The target is a RelE/StbE-family mRNA interferase toxin from bacteria, the toxin half of a type II toxin-antitoxin system. Toxins of this family stop protein synthesis by cutting messenger RNA.

Target sequence: MVLFLTKTFQKNFQKLPKNIQTKVENSLRKIHLNPYTGKKLLGELEGEFSFRLGKYRIIYFIYREKNIWIETVRHRKDVYKKK

The starting design is a nanobody of 123 residues, numbered straight along the chain.

Starting design: QVQLQESGGGLVQAGGSLRLTCALSERSIGPNALGWFRQPPGKEREFVASLILLFKSAHYTDSVKGRFTISRDNAENTLYLQMNSLKTEDTAVYYCAASLSLFFSENEPNVYWGQGTQVTVSS

In silico complex, binder last:
């Protein structure tokens, strides 16, 4: 399985509190080992997954060749907000 | 494509130091991870160290922790492996590697390899 980061994720990562930033690498390692460990999302985010990191959520999807795309990281209250 | 070229290998006495250098020729796609692997005589290639670029974090195999240091010079697009307190068990061909994935996997098509540089540690 190959894990890719989007530019959107990288920008959102830089905005995280430092104590959360230091935990993101371990979260991505867990997603890499088992991409189905996150919660499946419903509604307009159907087909995407959410991995819990305290009050934040890492949003990602799995593409048919088992490519993992890390799309964004947001506060739990903002997961369904549109930009 | 990423092209990798190692240098700095050689013969060194046990307890000595050596610094390996890896020049990356192009970053048009930009890797997410850089690393060093080694192949001891008669053994399979094994992980030594990696540097995950976004996190600026270094990871090491247990046998080299505290002795080896991976680092990068962005201005010269160069990866280093500083090897201190060398042991005869460190004798191997050392390979520089670049991954488009965030994490290395030897079975991944997104890993690019150098041709290797020989390190020989004599007692």
């Amino acid at each position: 399985m190959v894990l890719f980061l989007t530019k959107t994720f990288q920008k959102n990562f830089q905005k995280l509190p430092k104590n959360i930033q230091t935990k993101v690498e371990n979260s991505l390692r867990k997603i890499h080992l088992n991409p189905y460990t996150g919660k499946k999302l419903l509604g307009e985010l159907e087909g995407e997954f959410s991995f819990r990191l305290g009050k934040y959520r890492i949003i990602y999807f799995i593409y048919r060749e088992k490519n993992i795309w890390i799309e964004t990281v947001r506060h739990r209250k903002d997961v369904y907000k549109k930009k | 494509q990423v092209q990798l070229q190692e240098s700095g290998g050689g013969l060194v006495q046990a307890g000595g130091s050596l610094r390996l250098t890896c020049a990356l020729s192009e970053r048009s796609i930009g890797p997410n991870a850089l690393g060093w692997f080694r192949q001891p005589p008669g053994k399979e290639r094994e992980f030594v160290a990696s540097l995950i670029l976004l996190f600026k974090s270094a990871h090491y195999t247990d046998s080299v922790k505290g002795r080896f240091t991976i680092s990068r010079d962005n201005a010269e697009n160069t990866l280093y492996l500083q090897m201190n307190s060398l042991k005869t068990e460190d004798t191997a061909v050392y390979y520089c590697a670049a991954s488009l994935s965030l994490f290395f996997s030897e079975n991944e098509p997104n890993v690019y390899w150098g041709q290797g540089t020989q390190v020989t540690v004599s007692s």

The structures are computed models, and every statement about binding is likewise a computed prediction, not a measurement.

In the starting model, the nanobody sits on a surface made of a target strand (Val2 to Leu5) and nearby helices. Its CDR3 runs along the strand. There, binder Leu102 forms a backbone-to-backbone hydrogen bond with target Leu3 and packs on Leu3, Leu5 and Leu28. Binder Ser101 packs on Val2 and hydrogen-bonds to the backbone of Leu3, while Glu108 also packs on Val2. Binder Phe103 covers target Leu28, Arg29 and His32.

CDR2 faces the helices. Binder Phe55 packs on target Phe13, Val24, Glu25 and Leu28, and Leu54 packs on Leu5 and Phe13. Two polar residues work beside them: Ser57 hydrogen-bonds to target Glu25, and His59 to Glu25 and Arg29. The site is therefore greasy in the middle, with charged groups around it. Each design below is built on the current lead, which at first is this starting design.

## S57N

This edit is in CDR2, where Ser57 hydrogen-bonds to target Glu25. Asparagine is also polar, but larger.

With S57N introduced, the predicted affinity of the binder for the target falls. Asn57 keeps the hydrogen bond to Glu25 and packs on it as well, so the contacts do not explain the drop. The extra bulk may fit less comfortably here. The starting design remains the current lead.

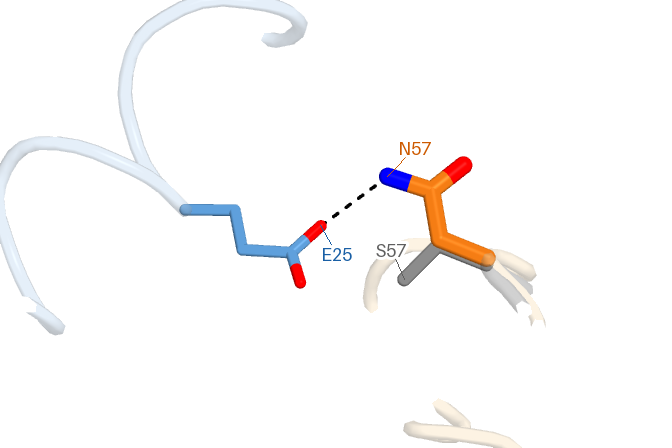
Close-up of S57N beside target Glu25, with the old side chain in gray, the new one in orange and the target residue in blue. Here and below, any dashes link polar atoms that lie close in one sampled model; the description keeps to bonds found in a majority of the models.

## L102F

Leu102 sits in the middle of CDR3, bonded through its backbone to target Leu3 and packed on Leu3, Leu5 and Leu28. The edit swaps its branched side chain for an aromatic ring.

The binder with L102F should bind the target far less avidly than the current lead, by prediction. The model no longer places the binder with confidence, so there are no new contacts to read. A likely reason is size: the ring may be too bulky for the space among these leucines. The lead is unchanged.

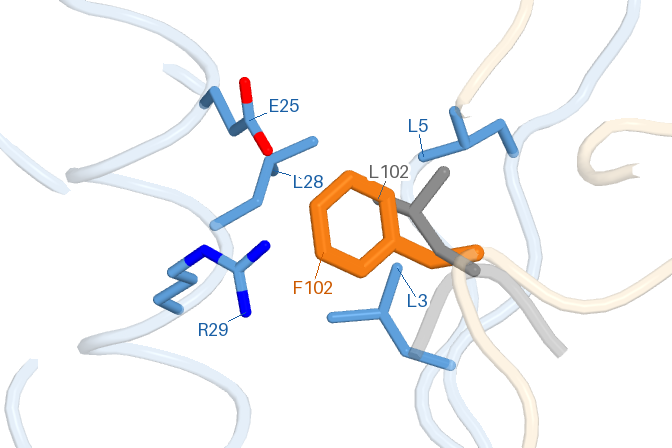
Close-up of L102F near target Leu3, Leu5, Glu25, Leu28 and Arg29.

## F55S/S101G/L102Y

Three edits arrive together. In CDR2, Phe55 packs on target Phe13, Val24, Glu25 and Leu28, and serine replaces its ring with a small polar group. In CDR3, Ser101 gives up its side chain, and with it the packing on Val2 and the hydrogen bond to the Leu3 backbone. Next to it, Leu102 becomes a larger, partly polar tyrosine.

With F55S/S101G/L102Y, the predicted hold of the binder on the target loosens greatly, and no reliable placement emerges. Losing the greasy surface of Phe55 may contribute, but the three edits cannot be told apart here. None is carried forward.

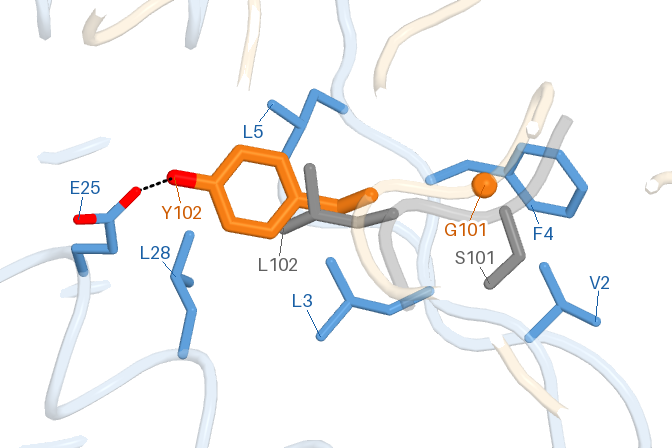
Close-up of S101G and L102Y near target Val2, Leu3, Phe4, Leu5, Glu25 and Leu28.

## L102D

Position 102 again, with Leu102 still packed among target Leu3, Leu5 and Leu28. Aspartate is shorter than leucine and carries a negative charge.

Predicted binding to the target under L102D is severely impaired, and the model again cannot settle on a pose. The likely reason is charge, since aspartate would have to give up water to sit among leucines. The starting design stays the current lead.

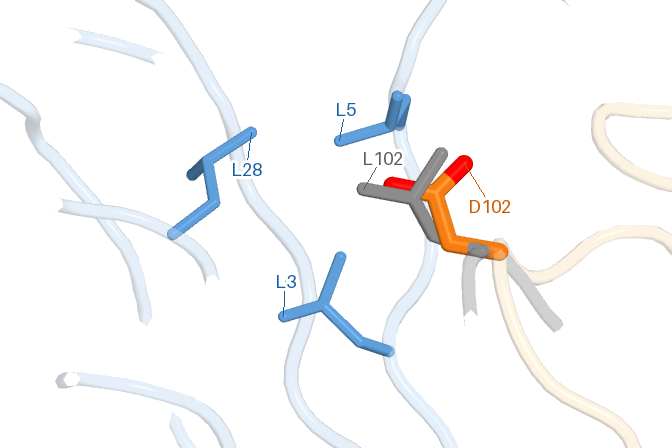
Close-up of L102D near target Leu3, Leu5 and Leu28.

## S101G

Here the glycine edit at position 101 is made alone. Ser101 packs on target Val2 and hydrogen-bonds to the backbone of Leu3, and glycine has no side chain to do either.

With S101G introduced, the predicted affinity of the binder for the target rises. Gly101 makes only slight contact with Val2, Leu3 and Phe4, so the contacts do not explain the gain. Glycine is small and flexible, which may let the loop settle more easily against the strand. S101G is carried forward in the new current lead.

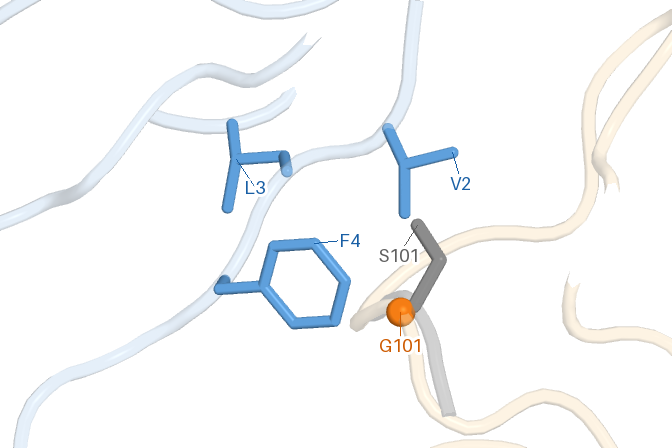
Close-up of S101G near target Val2, Leu3 and Phe4.

## L102V

Leu102 still holds target Leu3 through its backbone and packs on Leu3, Leu5 and Leu28. Valine keeps the greasy character in a smaller side chain.

The binder with L102V should bind the target more avidly than the current lead, by prediction. Val102 keeps the backbone hydrogen bond and the packing on Leu3 and Leu5 but gives up Leu28, while binder Leu54 now packs on Leu5. The smaller side chain probably fits this spot better. The current lead now carries S101G/L102V.

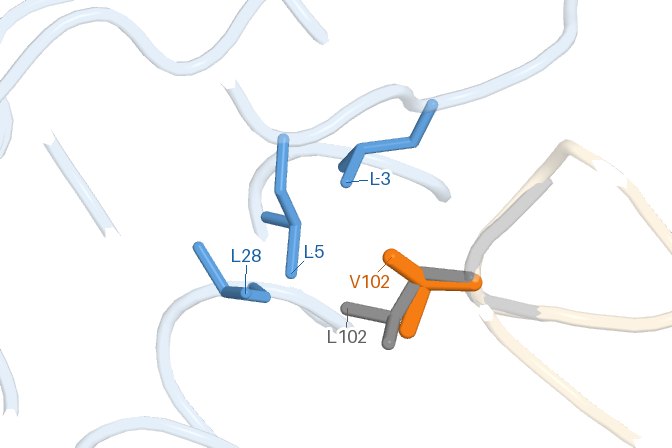
Close-up of L102V near target Leu3, Leu5 and Leu28.

## I52H

Ile52, in CDR2, lies at the margin of the interface, in light contact with target Glu25 and Arg29. Histidine is polar and has a ring.

With I52H, the predicted hold of the binder on the target loosens greatly. His52 makes the same light contacts as before, but its neighbors suffer: Leu54 no longer packs on target Leu5, nor Phe55 on Val24. A polar ring may suit this part of CDR2 poorly and disturb the greasy residues beside it. The lead is unchanged.

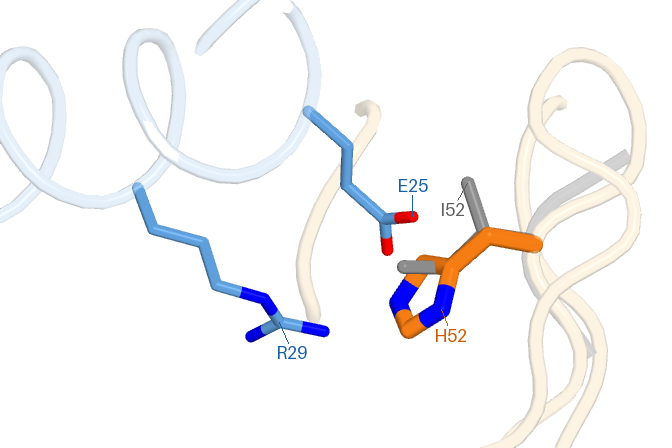
Close-up of I52H near target Glu25 and Arg29.

## L53T

Leu53 is also in CDR2 but has no steady contact with the target. Threonine is smaller and more polar.

Predicted binding to the target under L53T is impaired. Thr53 does not touch the target either, and binder His59 even gains packing on Arg29, so the contacts leave the loss unexplained. The current lead keeps Leu53.

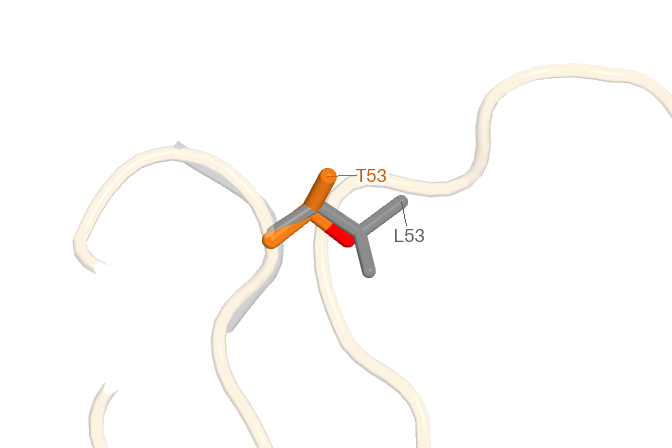
Close-up of L53T, with no target residue near enough to be drawn.

## F55L/S57A/F103W

These edits alter three contact residues. Phe55 packs on target Phe13, Val24, Glu25 and Leu28, and leucine is greasy but lacks the ring. Ser57 hydrogen-bonds to Glu25, which an alanine side chain cannot do. In CDR3, Phe103 now packs on target Leu3, Leu28, Arg29 and His32, and tryptophan is larger.

With F55L/S57A/F103W introduced, the predicted affinity of the binder for the target falls sharply, and the pose is too uncertain to interpret. The lost hydrogen bonding at position 57 may play a part, but nothing here separates the three edits. The lead stays as it was.

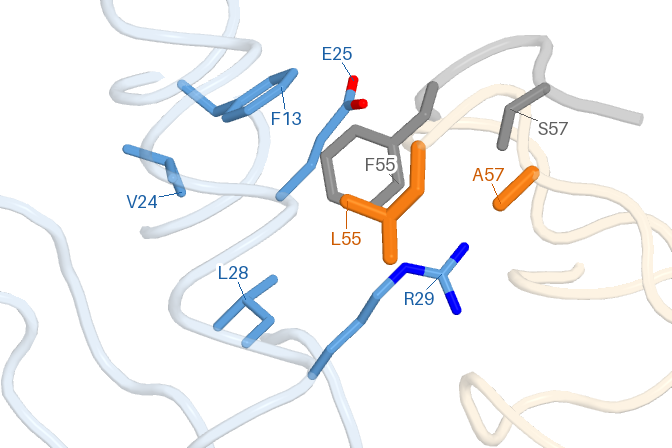
Close-up of F55L and S57A near target Phe13, Val24, Glu25, Leu28 and Arg29.

## F103Y

Phe103 packs on target Leu3, Leu28, Arg29 and His32. Tyrosine keeps the ring and adds a hydroxyl group.

The binder with F103Y should bind the target less avidly than the current lead, by prediction. Tyr103 gains a hydrogen bond to the backbone of Arg29 but loses its packing on Leu28. Elsewhere, binder Phe55 no longer packs on Val24, and His59 loses its hydrogen bond to Glu25. The polar hydroxyl probably sits poorly near Leu28, and the new bond does not make up for it. Phe103 stays in the lead.

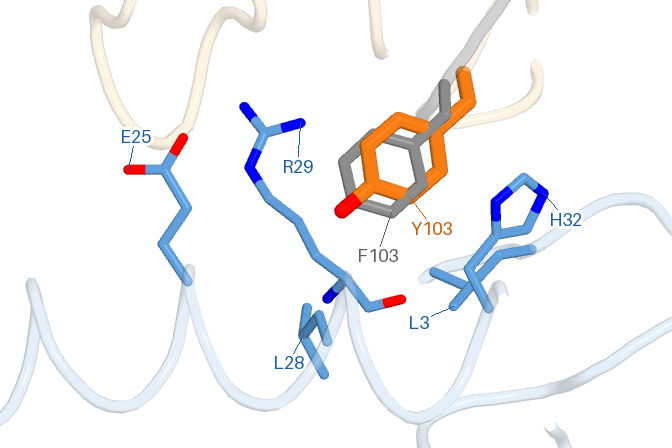
Close-up of F103Y near target Leu3, Glu25, Leu28, Arg29 and His32.

## I52E/S57N/G101F

Ile52 lightly touches target Glu25 and Arg29, and glutamate brings a negative charge. Ser57 hydrogen-bonds to Glu25 and becomes asparagine. Gly101, in slight contact with Val2, Leu3 and Phe4, takes on a large aromatic ring.

With I52E/S57N/G101F, the predicted hold of the binder on the target loosens greatly, with no trustworthy pose. Placing Glu52 near target Glu25 could add repulsion between like charges, but the blame cannot be divided. The current lead still carries S101G/L102V.

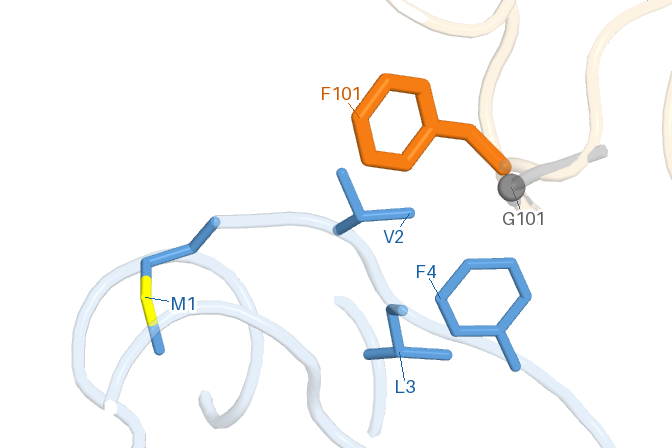
Close-up of G101F near target Met1, Val2, Leu3 and Phe4.

## A33T

Ala33 is in CDR1 and has no steady contact with the target. Threonine is slightly larger and polar.

Predicted binding to the target under A33T is preserved. Thr33 does not reach the target either, which fits the lack of any real change. The lead keeps Ala33.

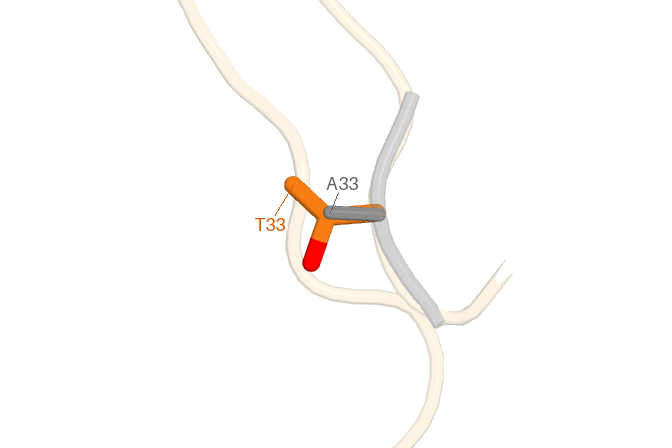
Close-up of A33T, with no target residue near enough to be drawn.

## I29D/A33T/P109E

None of these three binder residues has a steady contact beforehand. In CDR1, Ile29 becomes a negatively charged aspartate and Ala33 becomes threonine. In CDR3, Pro109 becomes glutamate, also negative.

With I29D/A33T/P109E introduced, the predicted affinity of the binder for the target rises. Asp29 forms a salt bridge with target Lys7, Glu109 comes lightly against Lys66, and Thr33 still touches nothing. Opposite charges probably help, though the edits are not separated; A33T alone made no real difference on the previous lead. All three are carried forward, joining S101G/L102V.

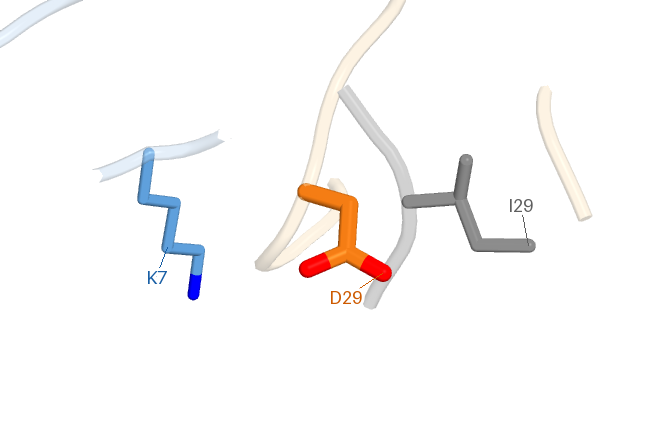
Close-up of I29D near target Lys7, with the old binder laid onto the new pose.

## L100Q/V102H/N110D

All three edits are in CDR3. Leu100 lightly touches target Phe4 and becomes polar glutamine. Val102, bonded through its backbone to Leu3 and packed on Leu3 and Leu5, becomes histidine. Asn110 packs on Phe4 and becomes negatively charged aspartate.

The binder with L100Q/V102H/N110D should bind the target far less avidly than the current lead, by prediction, and its position on the target is left unresolved. A larger, polar side chain at 102 may again be unwelcome, but the edits came as a group. The lead does not change.

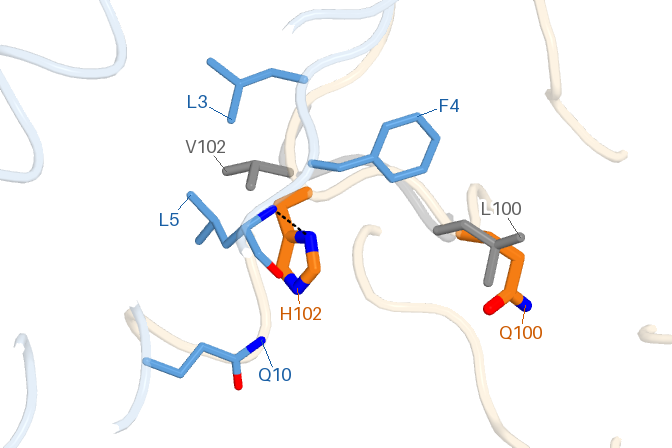
Close-up of L100Q and V102H near target Leu3, Phe4, Leu5 and Gln10.

## N32G/I52S/L100F

Asn32, in CDR1, lightly touches target Leu5 and Gln10, and glycine removes its side chain. Ile52 lies lightly against Glu25 and Arg29 and becomes small, polar serine. Leu100, just touching Phe4, becomes phenylalanine.

With N32G/I52S/L100F, the predicted hold of the binder on the target loosens greatly. Gly32 has no steady contact, Ser52 keeps only a light touch on Glu25, and Phe100 still only grazes Phe4. Binder Ser105 gains a hydrogen bond to the Met1 backbone, and Glu109 and Asn110 pack on Val2. Against that, the Asp29–Lys7 salt bridge, the packing of Leu54 on Phe9 and the hydrogen bond from His59 to Glu25 all disappear. Those losses probably outweigh the gains, whichever edit causes them. The lead stands.

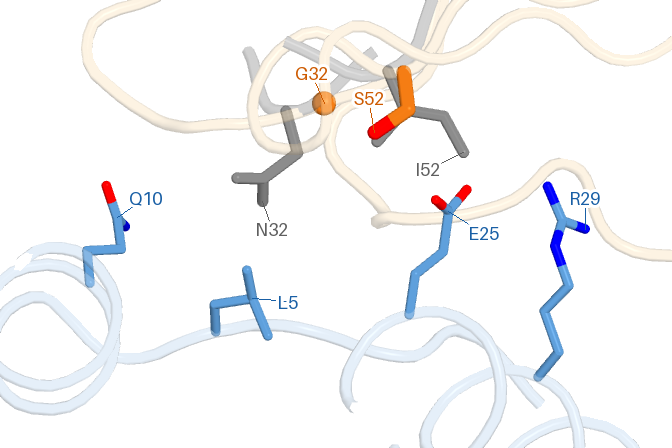
Close-up of N32G and I52S near target Leu5, Gln10, Glu25 and Arg29.

## L54I

In the current lead, Leu54 of CDR2 packs on target Phe9, Gln10 and Phe13. Isoleucine is equally greasy and the same size, but branched differently.

Predicted binding to the target under L54I is preserved. Ile54 keeps Gln10 and Phe13 and trades Phe9 for Leu5, while binder Asn110 no longer packs on Phe4. The similar size and greasiness of the two side chains probably explain the even result. Leu54 is retained.

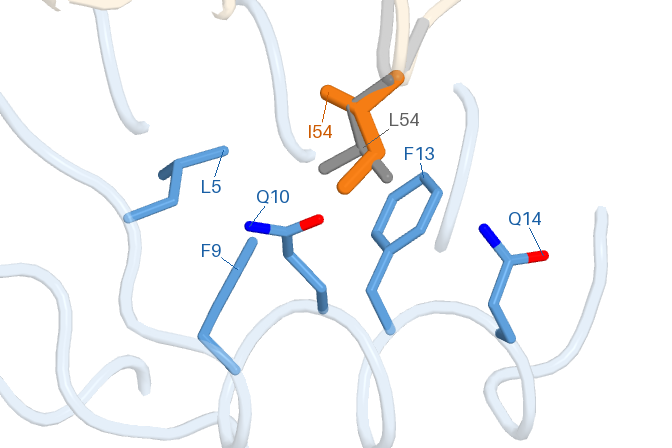
Close-up of L54I near target Leu5, Phe9, Gln10, Phe13 and Gln14.

## N110F

Asn110, near the end of CDR3, packs on target Phe4. Phenylalanine is larger and greasy.

With N110F introduced, the predicted affinity of the binder for the target falls sharply. Phe110 has no steady contact with the target. Binder Phe104 now packs on Leu28 and Arg29, and Asp29 packs on Lys7. However, Val102 loses its packing on Leu3, Phe103 loses Leu28, and His59 loses its hydrogen bond to Glu25. The ring is probably too large for this place and disturbs the rest of the loop. The lead keeps Asn110.

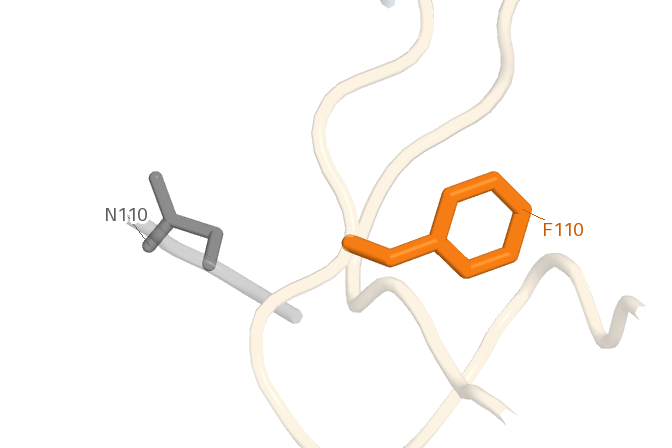
Close-up of N110F, with the old binder laid onto the new pose and no target residue near enough to be drawn.

## F55Y

Phe55 packs on target Phe13, Val24, Glu25 and Leu28. This edit changes it alone, keeping the ring and adding a hydroxyl group.

The binder with F55Y should bind the target far less avidly than the current lead, by prediction. Tyr55 still packs on Phe13 and Glu25 but loses Val24 and Leu28. His59 gains packing on Arg29, while the Asp29–Lys7 salt bridge and the packing of Asn110 on Phe4 are lost. The added polar group probably does not suit the greasy surface around Val24 and Leu28. Phe55 stays.

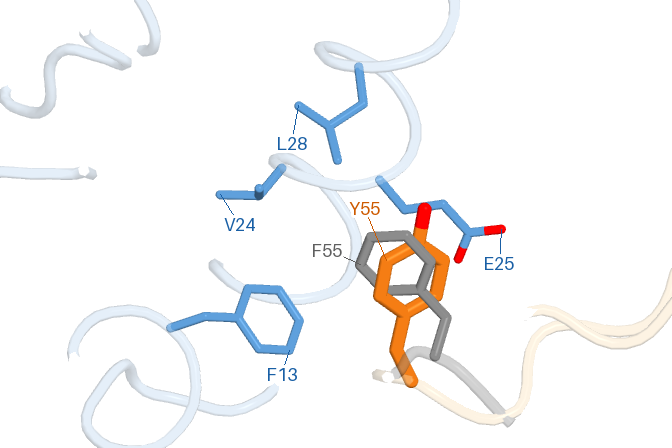
Close-up of F55Y near target Phe13, Val24, Glu25 and Leu28.

## The best design and what the target wants

The best design is the one carrying I29D/A33T/S101G/L102V/P109E, and it is predicted to bind far better than the starting design.

Final design: QVQLQESGGGLVQAGGSLRLTCALSERSDGPNTLGWFRQPPGKEREFVASLILLFKSAHYTDSVKGRFTISRDNAENTLYLQMNSLKTEDTAVYYCAASLGVFFSENEENVYWGQGTQVTVSS

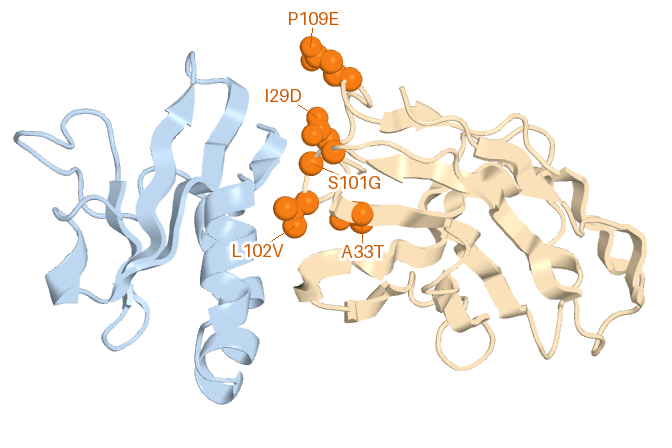
The whole final complex, with the target in pale blue, the binder in pale orange and the side chains that differ from the start as orange spheres.

The predictions favor a greasy core with charge at its edge. At position 102, beside target Leu3 and Leu5, they favor a small aliphatic side chain: valine over leucine. Phenylalanine and aspartate each do far worse alone, and tyrosine and histidine appear only in groups that fail. At 101, glycine is preferred to serine.

Positions 55 and 103 call for phenylalanine. A hydroxyl group on either ring costs predicted binding, far more at 55 than at 103. The other replacements there were tried only in groups, so their own effects remain open. Position 54 accepts leucine or isoleucine against Phe13 and its neighbors.

Around this core, Ser57 is preferred to asparagine for meeting Glu25. His59 often bonds to Glu25 as well, but was never varied. Asn110 is best left alone, as phenylalanine there is strongly disfavored. Residues with little or no contact still matter: Ile52 is much preferred to histidine, and Leu53 to threonine, while position 33 tolerates either alanine or threonine.

At the edge, acidic residues facing Lys7 and Lys66 look worthwhile. That lesson rests on Asp29 and Glu109 arriving together, so their separate shares are unknown. Above all, the predictions advise against bulk or charge at 102 and polar additions to the aromatic residues at 55 and 103.